# A nanobody against the helix-and-loop surface of a plant hydrolase

A protein surface that mixes aromatic rings, charged side chains and exposed backbone poses a problem of balance: a partner must cover the nonpolar parts while compensating polar groups for the water they lose. The target here, an Alpha/beta-Hydrolases superfamily protein from Arabidopsis (possibly a single domain of it), presented such a surface to a nanobody. All structures and effects described are computed predictions, untested by experiment.

Target sequence: MAASSSSNRADFVVQPKGEHRVTIVWLHDKDEHFSDSVQFVKNLNLNNIKWICPSLVLPTSRNKPEYNINHALYLTAERVANLFSDEPENVIKGVGGFGMGAAVALHFATSCALNHYTINPRVVVGISGWLSKAKSLKRSIEFASYEAPARAASQSILLTHGQRDHVPHLCGCGEEAAFILREAGFRDVRFLPFARFGPIAHEINRNVMVKSWLEEKLPLDVVLAKECLP

Starting nanobody: QGQLVESGGGLVQPGGSLRLSCADAGDFFSINIMAWYRQAPGKERELVARINRGGTIEYADFVKGRFTISRDNAKSTLYLQMNSLKPEDTAMYYCARLDPRDIFEYYWGQGTRVTVSA

This is the structural model for those sequences.
Amino acid sequence: MAASSSSNRADFVVQPKGEHRVTIVWLHDKDEHFSDSVQFVKNLNLNNIKWICPSLVLPTSRNKPEYNINHALYLTAERVANLFSDEPENVIKGVGGFGMGAAVALHFATSCALNHYTINPRVVVGISGWLSKAKSLKRSIEFASYEAPARAASQSILLTHGQRDHVPHLCGCGEEAAFILREAGFRDVRFLPFARFGPIAHEINRNVMVKSWLEEKLPLDVVLAKECLP
Amino acid sequence: QGQLVESGGGLVQPGGSLRLSCADAGDFFSINIMAWYRQAPGKERELVARINRGGTIEYADFVKGRFTISRDNAKSTLYLQMNSLKPEDTAMYYCARLDPRDIFEYYWGQGTRVTVSA
């Protein structure tokens, strides 16, 4: 009898500093690798979070019908759900990502609210992402299960605008996604554009913003400010 | 966008039984959330039962163990076994599905009529 040894979660896990209170899956963009995810989450320098940074093969959208992209988002969200299957029940779950990874995170989060998965993330972070068009997400949430409205309301969602967002439609996608989610009953949705600070400073300011927001929403031990004392 | 076709409705005496079926001609039946709704004359459509792909089931409070929802993924068919029928169960019964690939867009069948009368 052959044992199944390969794991979709296994490429890179960043172990929590201190007590394991939260597990977050972090999803890289279509033009990136899992190592970019690992570097990003390490730079946040947060306690108590186990990060799972899977290696994803994401399709380009250039020559593909919108339906094929939605199917790819679905399949990747299934993988995200499976990555949580071994995580302790009492550990808070979260999901986030960049670009297409952020779109997967939003697809996963809405699917969780609809009770398609038993998991429901407490926090969702989308950097330069979008929400695939949904004609009546509000009605679908009400239709899916008795719990779905409460599951949507219990998620906290941060949508931010990344360094490559000098393209106006990418910034508008985040604002539109926030509007759609709020109308559907996601009560804690924050959209924070940061293009006003210029492209070179965006990575530092974005990271500070994401870190601060996660510290606000999650029960984390405080990380003392790094300093060069004389 | 496949068709949903309900069948099995009819006239039945109080206390009787009916089994409703819903054939789903669409792709990916096994991943959909499937549901039965009903609508009595002059009333709004209300949930009867739903079942997700993992087999988690929810029943409306009025069901009280009298109905059983099930799915047969090999036949792409949803069922509703209705026992101990009461006159207040008289309604048009609709099959519905939610497709998770389209941000849970949902679709309705045409319905099948159930009449429970003495």

Numbering runs sequentially along each chain rather than by an antibody scheme. Each round was compared with the parent, the best design up to that point.

## CDR2 and CDR3 across the site

In round 1, Arg53→His/Phe104→Asp/Glu105→Asp was predicted to destabilize the complex. In the parent, Arg53 of CDR2 formed a salt bridge with target Glu78 and a hydrogen bond to His116. In CDR3, Phe104 lay against target Ser111, Leu114 and His116, and Glu105 hydrogen-bonded to the target's Lys135 backbone. The variant could not be placed reliably. Losing an ion pair and putting charge on a nonpolar contact were both plausible costs.

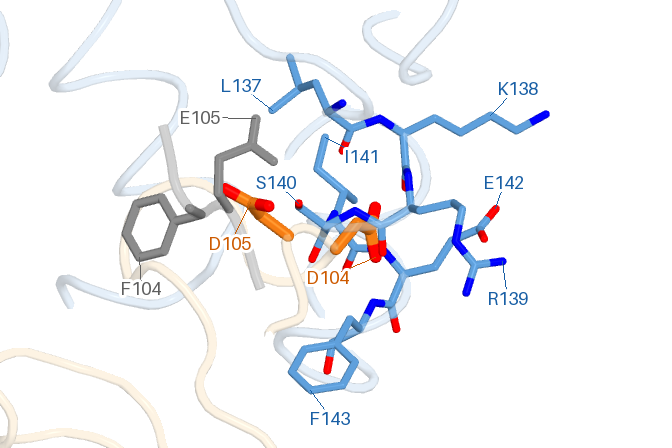
Phe104→Asp/Glu105→Asp laid onto the parent's pose near target Leu137 to Phe143, with old side chains gray, new ones orange and target residues blue. Here and below, any dashes link polar atoms that lie close in one sampled model; a bond that most other predictions lack is treated as absent in the text.

Computed binding went down with Glu58→His/Arg101→Thr/Phe104→Ser in round 2. Binder Glu58 had met target Ser145 and Tyr146, while Arg101 had rested on target Tyr74. Both side chains were replaced along with the Phe104 ring, and no dependable structure emerged, so the loss could not be apportioned.

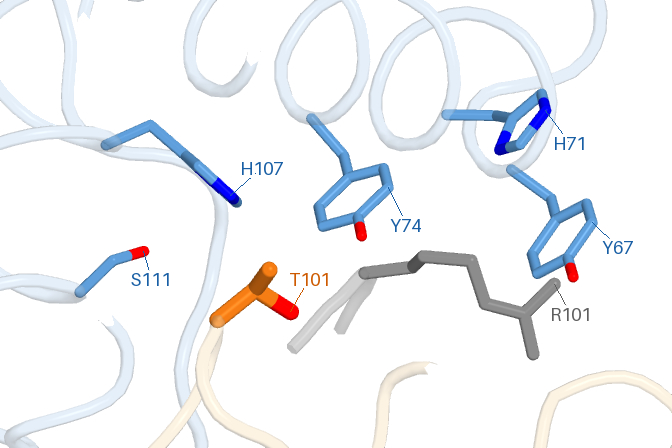
Arg101→Thr overlaid on the parent's pose, near target His71, Tyr74 and His107.

Round 3 made the single replacement Ile103→Thr, and computed binding fell. This CDR3 isoleucine had touched target His107, Ser132 and Ala134. The smaller, more polar threonine may have covered them less well, although the variant's binding mode was uncertain.

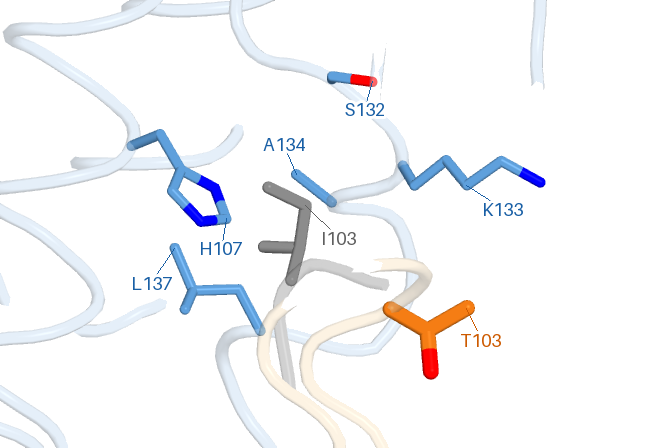
Ile103→Thr beside target His107, Ser132 and Ala134.

Glu58→Asn, in round 4, was predicted to destabilize the complex, leaving the starting design as parent. Besides lying against target Ser145 and Tyr146, the glutamate had hydrogen-bonded to the Tyr146 backbone. A shorter, neutral amide might make that bond poorly, but there was no trustworthy pose to confirm this.

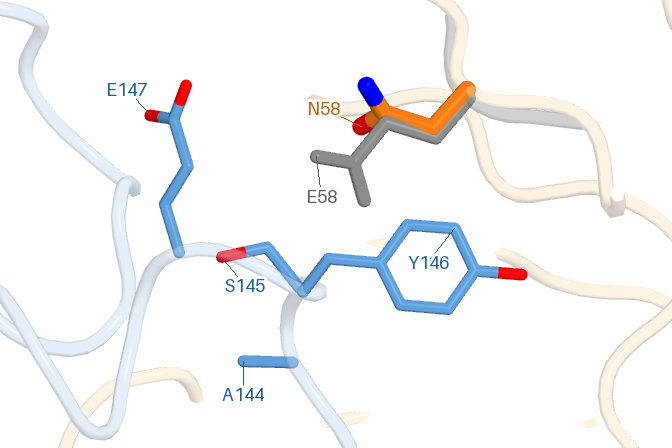
Glu58→Asn superimposed on the parent's pose, by target Ala144 to Glu147.

## The surroundings of target Phe143 and His116

With Tyr106→Ile in round 5, computed binding went up sharply, and the variant became the parent. The CDR3 tyrosine had contacted target Arg139, Ser140 and Phe143; isoleucine kept Arg139 and Phe143. A compact, branched side chain may have fitted this helix more easily, though the contacts alone did not explain so large a gain.

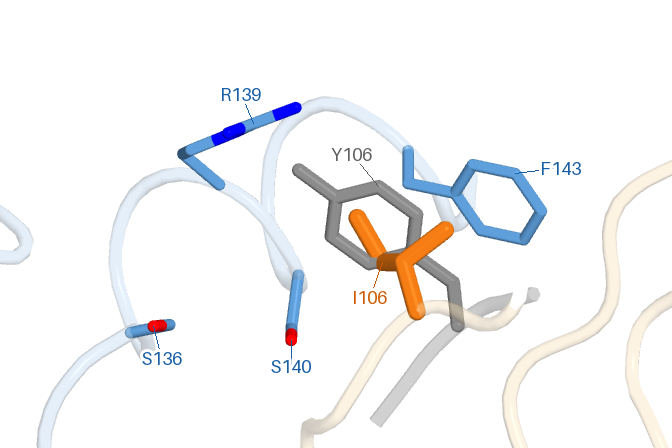
Tyr106→Ile with target Arg139, Ser140 and Phe143.

Round 6 introduced Gly54→Phe, which was predicted to stabilize the complex and was carried forward. Glycine at this CDR2 position had made no lasting contact, whereas the phenyl ring lay across target His116, Tyr117 and Thr118. The gain probably came from burying more of this loop beside the existing contacts of binder Arg53.

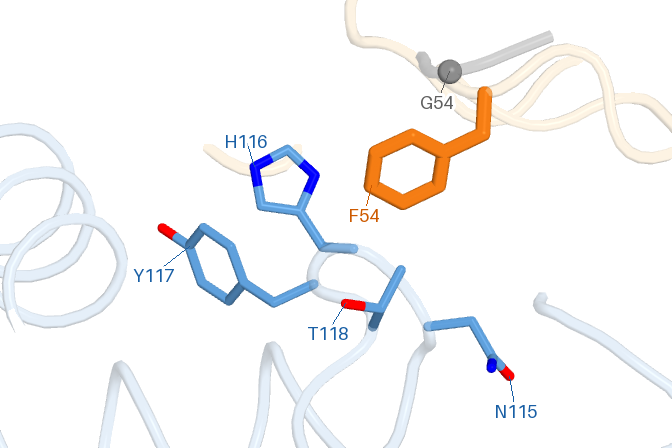
Gly54→Phe at the target loop from Asn115 to Thr118.

## Polar contacts and their nonpolar neighbors

Arg53→Ser/Glu58→Asp/Ile103→Pro sent computed binding far down in round 7. Ser53 lost the interactions with target Glu78 and His116. Asp58 kept the backbone hydrogen bond to target Tyr146 but no longer met Ser145. Ile103, which in this parent lay on target His107, Thr110 and Leu114, gave way to a proline that reached only His107 of these. This round alone could not separate the effects.

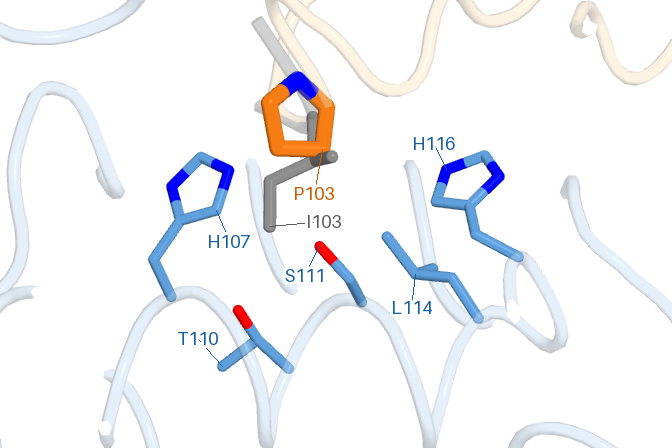
Ile103→Pro near target His107, Thr110, Leu114 and His116.

In round 8, Ile31→Leu/Tyr59→Arg/Arg101→Phe left computed binding about level and was not retained. In CDR1, Leu31 only grazed target Tyr74, where isoleucine had packed, while Phe101 added target His71 to the existing Tyr74 contact. Binder residue 59 bonded to target Tyr146 through its own backbone in both designs, which may explain why a different side chain was tolerated.

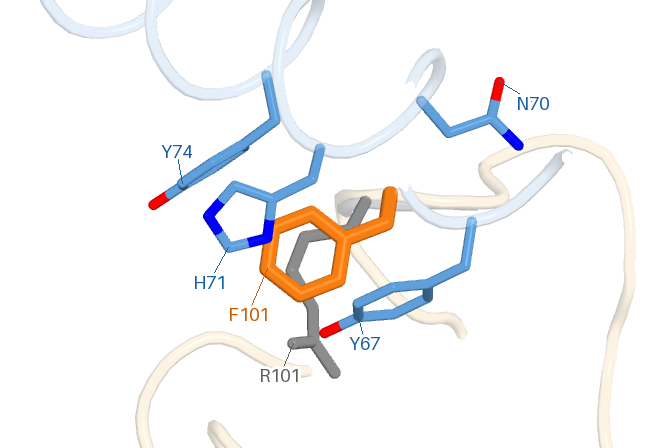
Arg101→Phe beside target Asn70, His71 and Tyr74.

Made alone in round 9, Arg53→Ser was predicted to destabilize the complex. Serine merely brushed target His116, and both the hydrogen bond to that residue and the salt bridge to Glu78 disappeared. Arginine's combination of reach and positive charge therefore appeared to matter.

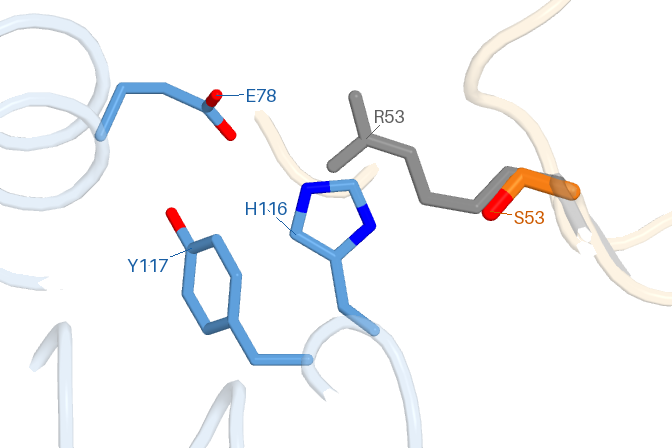
Arg53→Ser with target Glu78, His116 and Tyr117.

Round 10 combined Arg50→Phe/Phe54→Gly/Leu98→Phe, and computed binding dropped steeply. Binder Arg50 had hydrogen-bonded to the backbone of target Glu142 and Phe143, which a phenyl ring cannot do. Leu98 had fitted among target Leu114, Ser140 and Phe143, where a larger group might crowd. The variant had no reliable pose, and only the loss of the Phe54 ring was independently predicted to be costly.

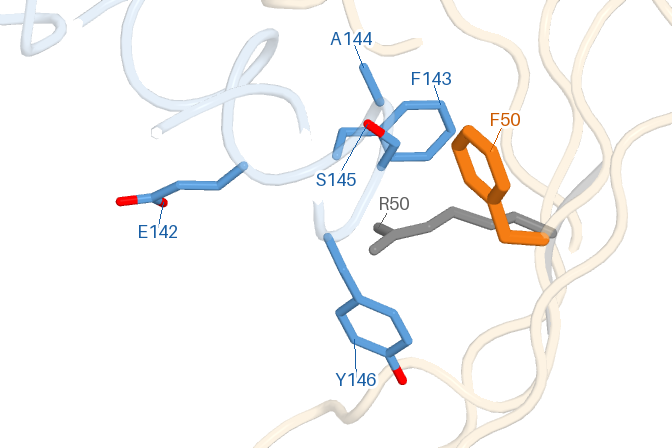
Arg50→Phe laid onto the parent's pose along target Glu142 to Tyr146.

Ile103→Pro by itself, in round 11, made little difference to computed binding, and the parent stayed. Proline gave up target Thr110 and Leu114 but preserved the His107 contact and a hydrogen bond from its backbone to Ser140. Elsewhere, binder Ile33 reached target His116 while Arg53 lost its hydrogen bond there. The large loss in round 7 thus probably owed more to the other replacements, or to their combination.

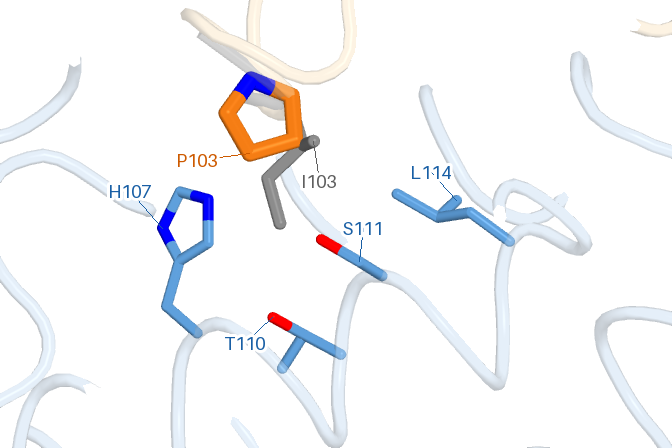
Ile103→Pro facing target His107, Thr110, Ser111 and Leu114.

Round 12 brought Arg53→Leu/Phe54→His/Phe104→Gln, predicted to destabilize the complex. Leu53 still touched target His116 but could not pair with Glu78. His54 kept target Thr118 and exchanged its other packing for hydrogen bonds to the Asn115 and His116 backbone. Phe104, by now seated against target Leu131 to Ala134 and Leu137, became a glutamine that touched Lys133 and Leu137 and bonded to the Lys133 backbone. The new hydrogen bonds apparently did not repay the lost charge pairing and nonpolar cover.

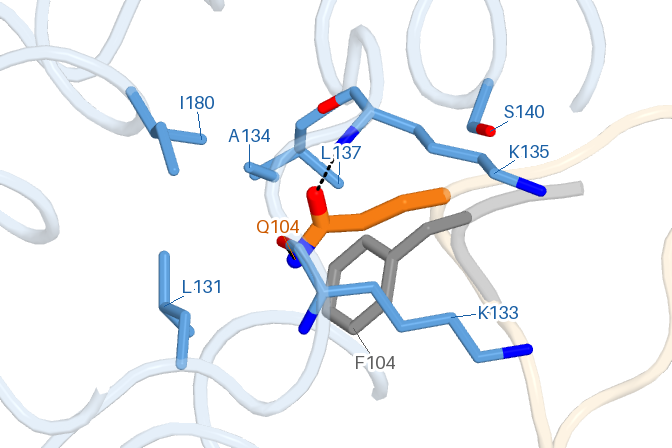
Phe104→Gln among target Leu131, Lys133, Ala134 and Leu137.

## The flanks at target Tyr74 and Tyr146

Computed binding rose with Phe28→Met/Ile31→Val/Asp102→Tyr in round 13, and all three passed into the parent. In CDR1, Met28 settled on target Tyr74, whereas phenylalanine had made no consistent contact, and Val31 drew back from the same ring. Asp102 had scarcely reached target Asn70; tyrosine packed there and hydrogen-bonded to Asn68. Binder Arg101 also gained target Asn70 and His71. No single replacement could be credited.

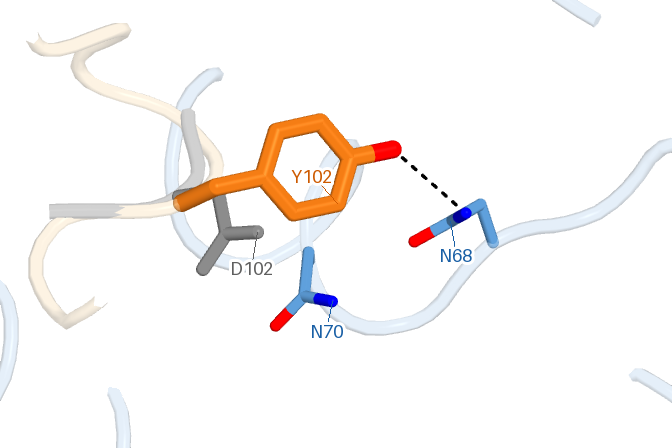
Asp102→Tyr beside target Asn68 and Asn70.

Glu58→Tyr, in round 14, was predicted to destabilize the complex greatly. The tyrosine found no stable partner, and target Tyr146 also lost its packing with framework Leu47 and its bond to the backbone of binder Tyr59. Binder Arg50 traded its bond to the target's Glu142 backbone for one to Ala144. Together with round 4, this suggested that the carboxylate helped organize this whole flank.

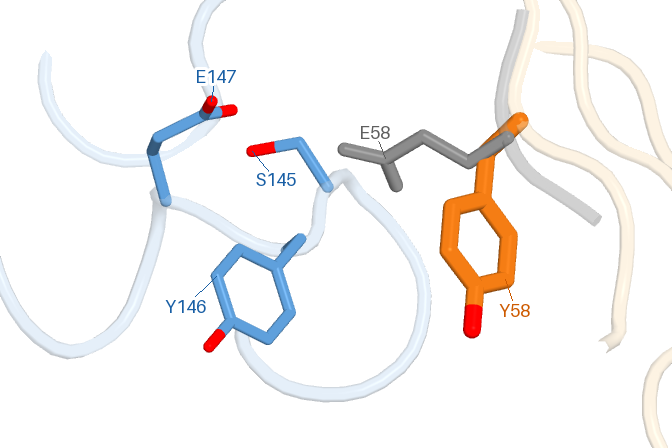
Glu58→Tyr near target Ser145, Tyr146 and Glu147.

## Along the CDR3 loop

Round 15 tried Ile106→Gln, with computed binding essentially unchanged, so isoleucine remained. Glutamine kept the contacts with target Arg139 and Phe143 and added a hydrogen bond to Ser140. Binder Trp108 and Ile33 gained packing, while Arg53 lost its bond to target His116. Since a polar side chain served as well as isoleucine, the gain in round 5 probably reflected removal of the bulky ring more than hydrophobicity.

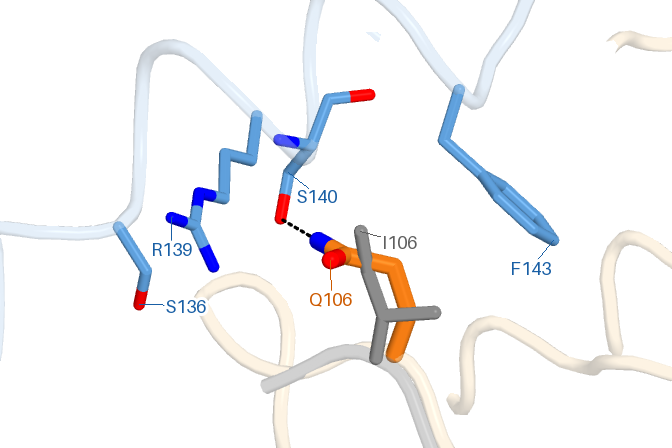
Ile106→Gln with target Ser136, Arg139, Ser140 and Phe143.

The reversal Tyr102→Asp in round 16 was predicted to be roughly neutral and was not adopted. Contacts with target Asn68 and Asn70 vanished at little apparent cost. This pointed to Met28, Val31 or both as the likelier source of the gain in round 13.

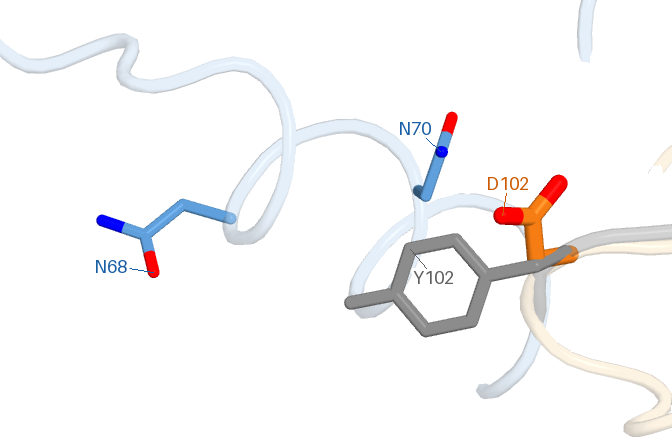
Tyr102→Asp next to target Asn68 and Asn70.

With Phe104→Trp in round 17, computed binding held steady, and phenylalanine was kept. The indole retained target Ser132 and Ala134 but exchanged Leu131 and Leu137 for Asn70 and Lys133, while binder Ile103 picked up Leu137. The larger ring seemed to redistribute packing without improving it.

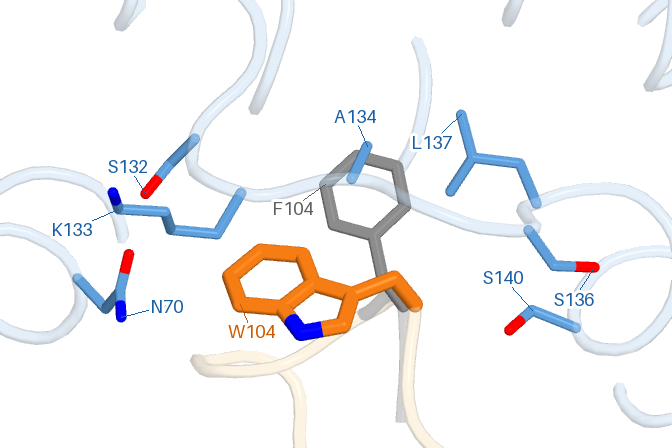
Phe104→Trp among target Asn70, Ser132, Lys133, Ala134 and Leu137.

## The interface as a whole

The best design was that of round 13, carrying Phe28→Met/Ile31→Val/Gly54→Phe/Asp102→Tyr/Tyr106→Ile. Its computed binding was far above that of the start, and its interface was modelled with confidence.

Its sequence: QGQLVESGGGLVQPGGSLRLSCADAGDMFSVNIMAWYRQAPGKERELVARINRFGTIEYADFVKGRFTISRDNAKSTLYLQMNSLKPEDTAMYYCARLDPRYIFEIYWGQGTRVTVSA

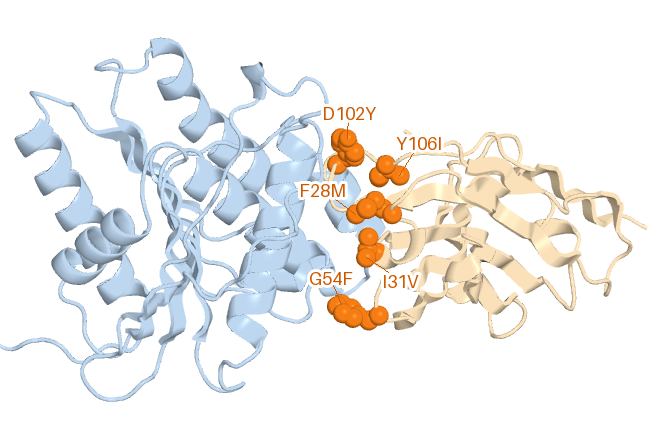
The whole complex, with the target pale blue, the binder pale orange and side chains that differ from the start as orange spheres.

The predictions favored a binder that surrounded target Phe143 with Ile33, Ala35, Tyr37, Ala96 and Leu98, while Arg50 bonded to the adjoining target backbone, although none of these was varied alone. Single replacements gave firmer support to arginine at binder position 53 for target Glu78, phenylalanine at 54 for the target's His116 loop, and glutamate at 58 for its Tyr146 backbone. At 106, they favored a side chain smaller than tyrosine, whether isoleucine or glutamine.

Binder position 103 accepted isoleucine or proline, 104 accepted phenylalanine or tryptophan, and 102 was permissive. The predictions argued against serine at 53, asparagine or tyrosine at 58 and threonine at 103. Less certainly, because these appeared only in combinations, they also disfavored polar, nonaromatic residues at 104 and phenyl rings at 50 and 98.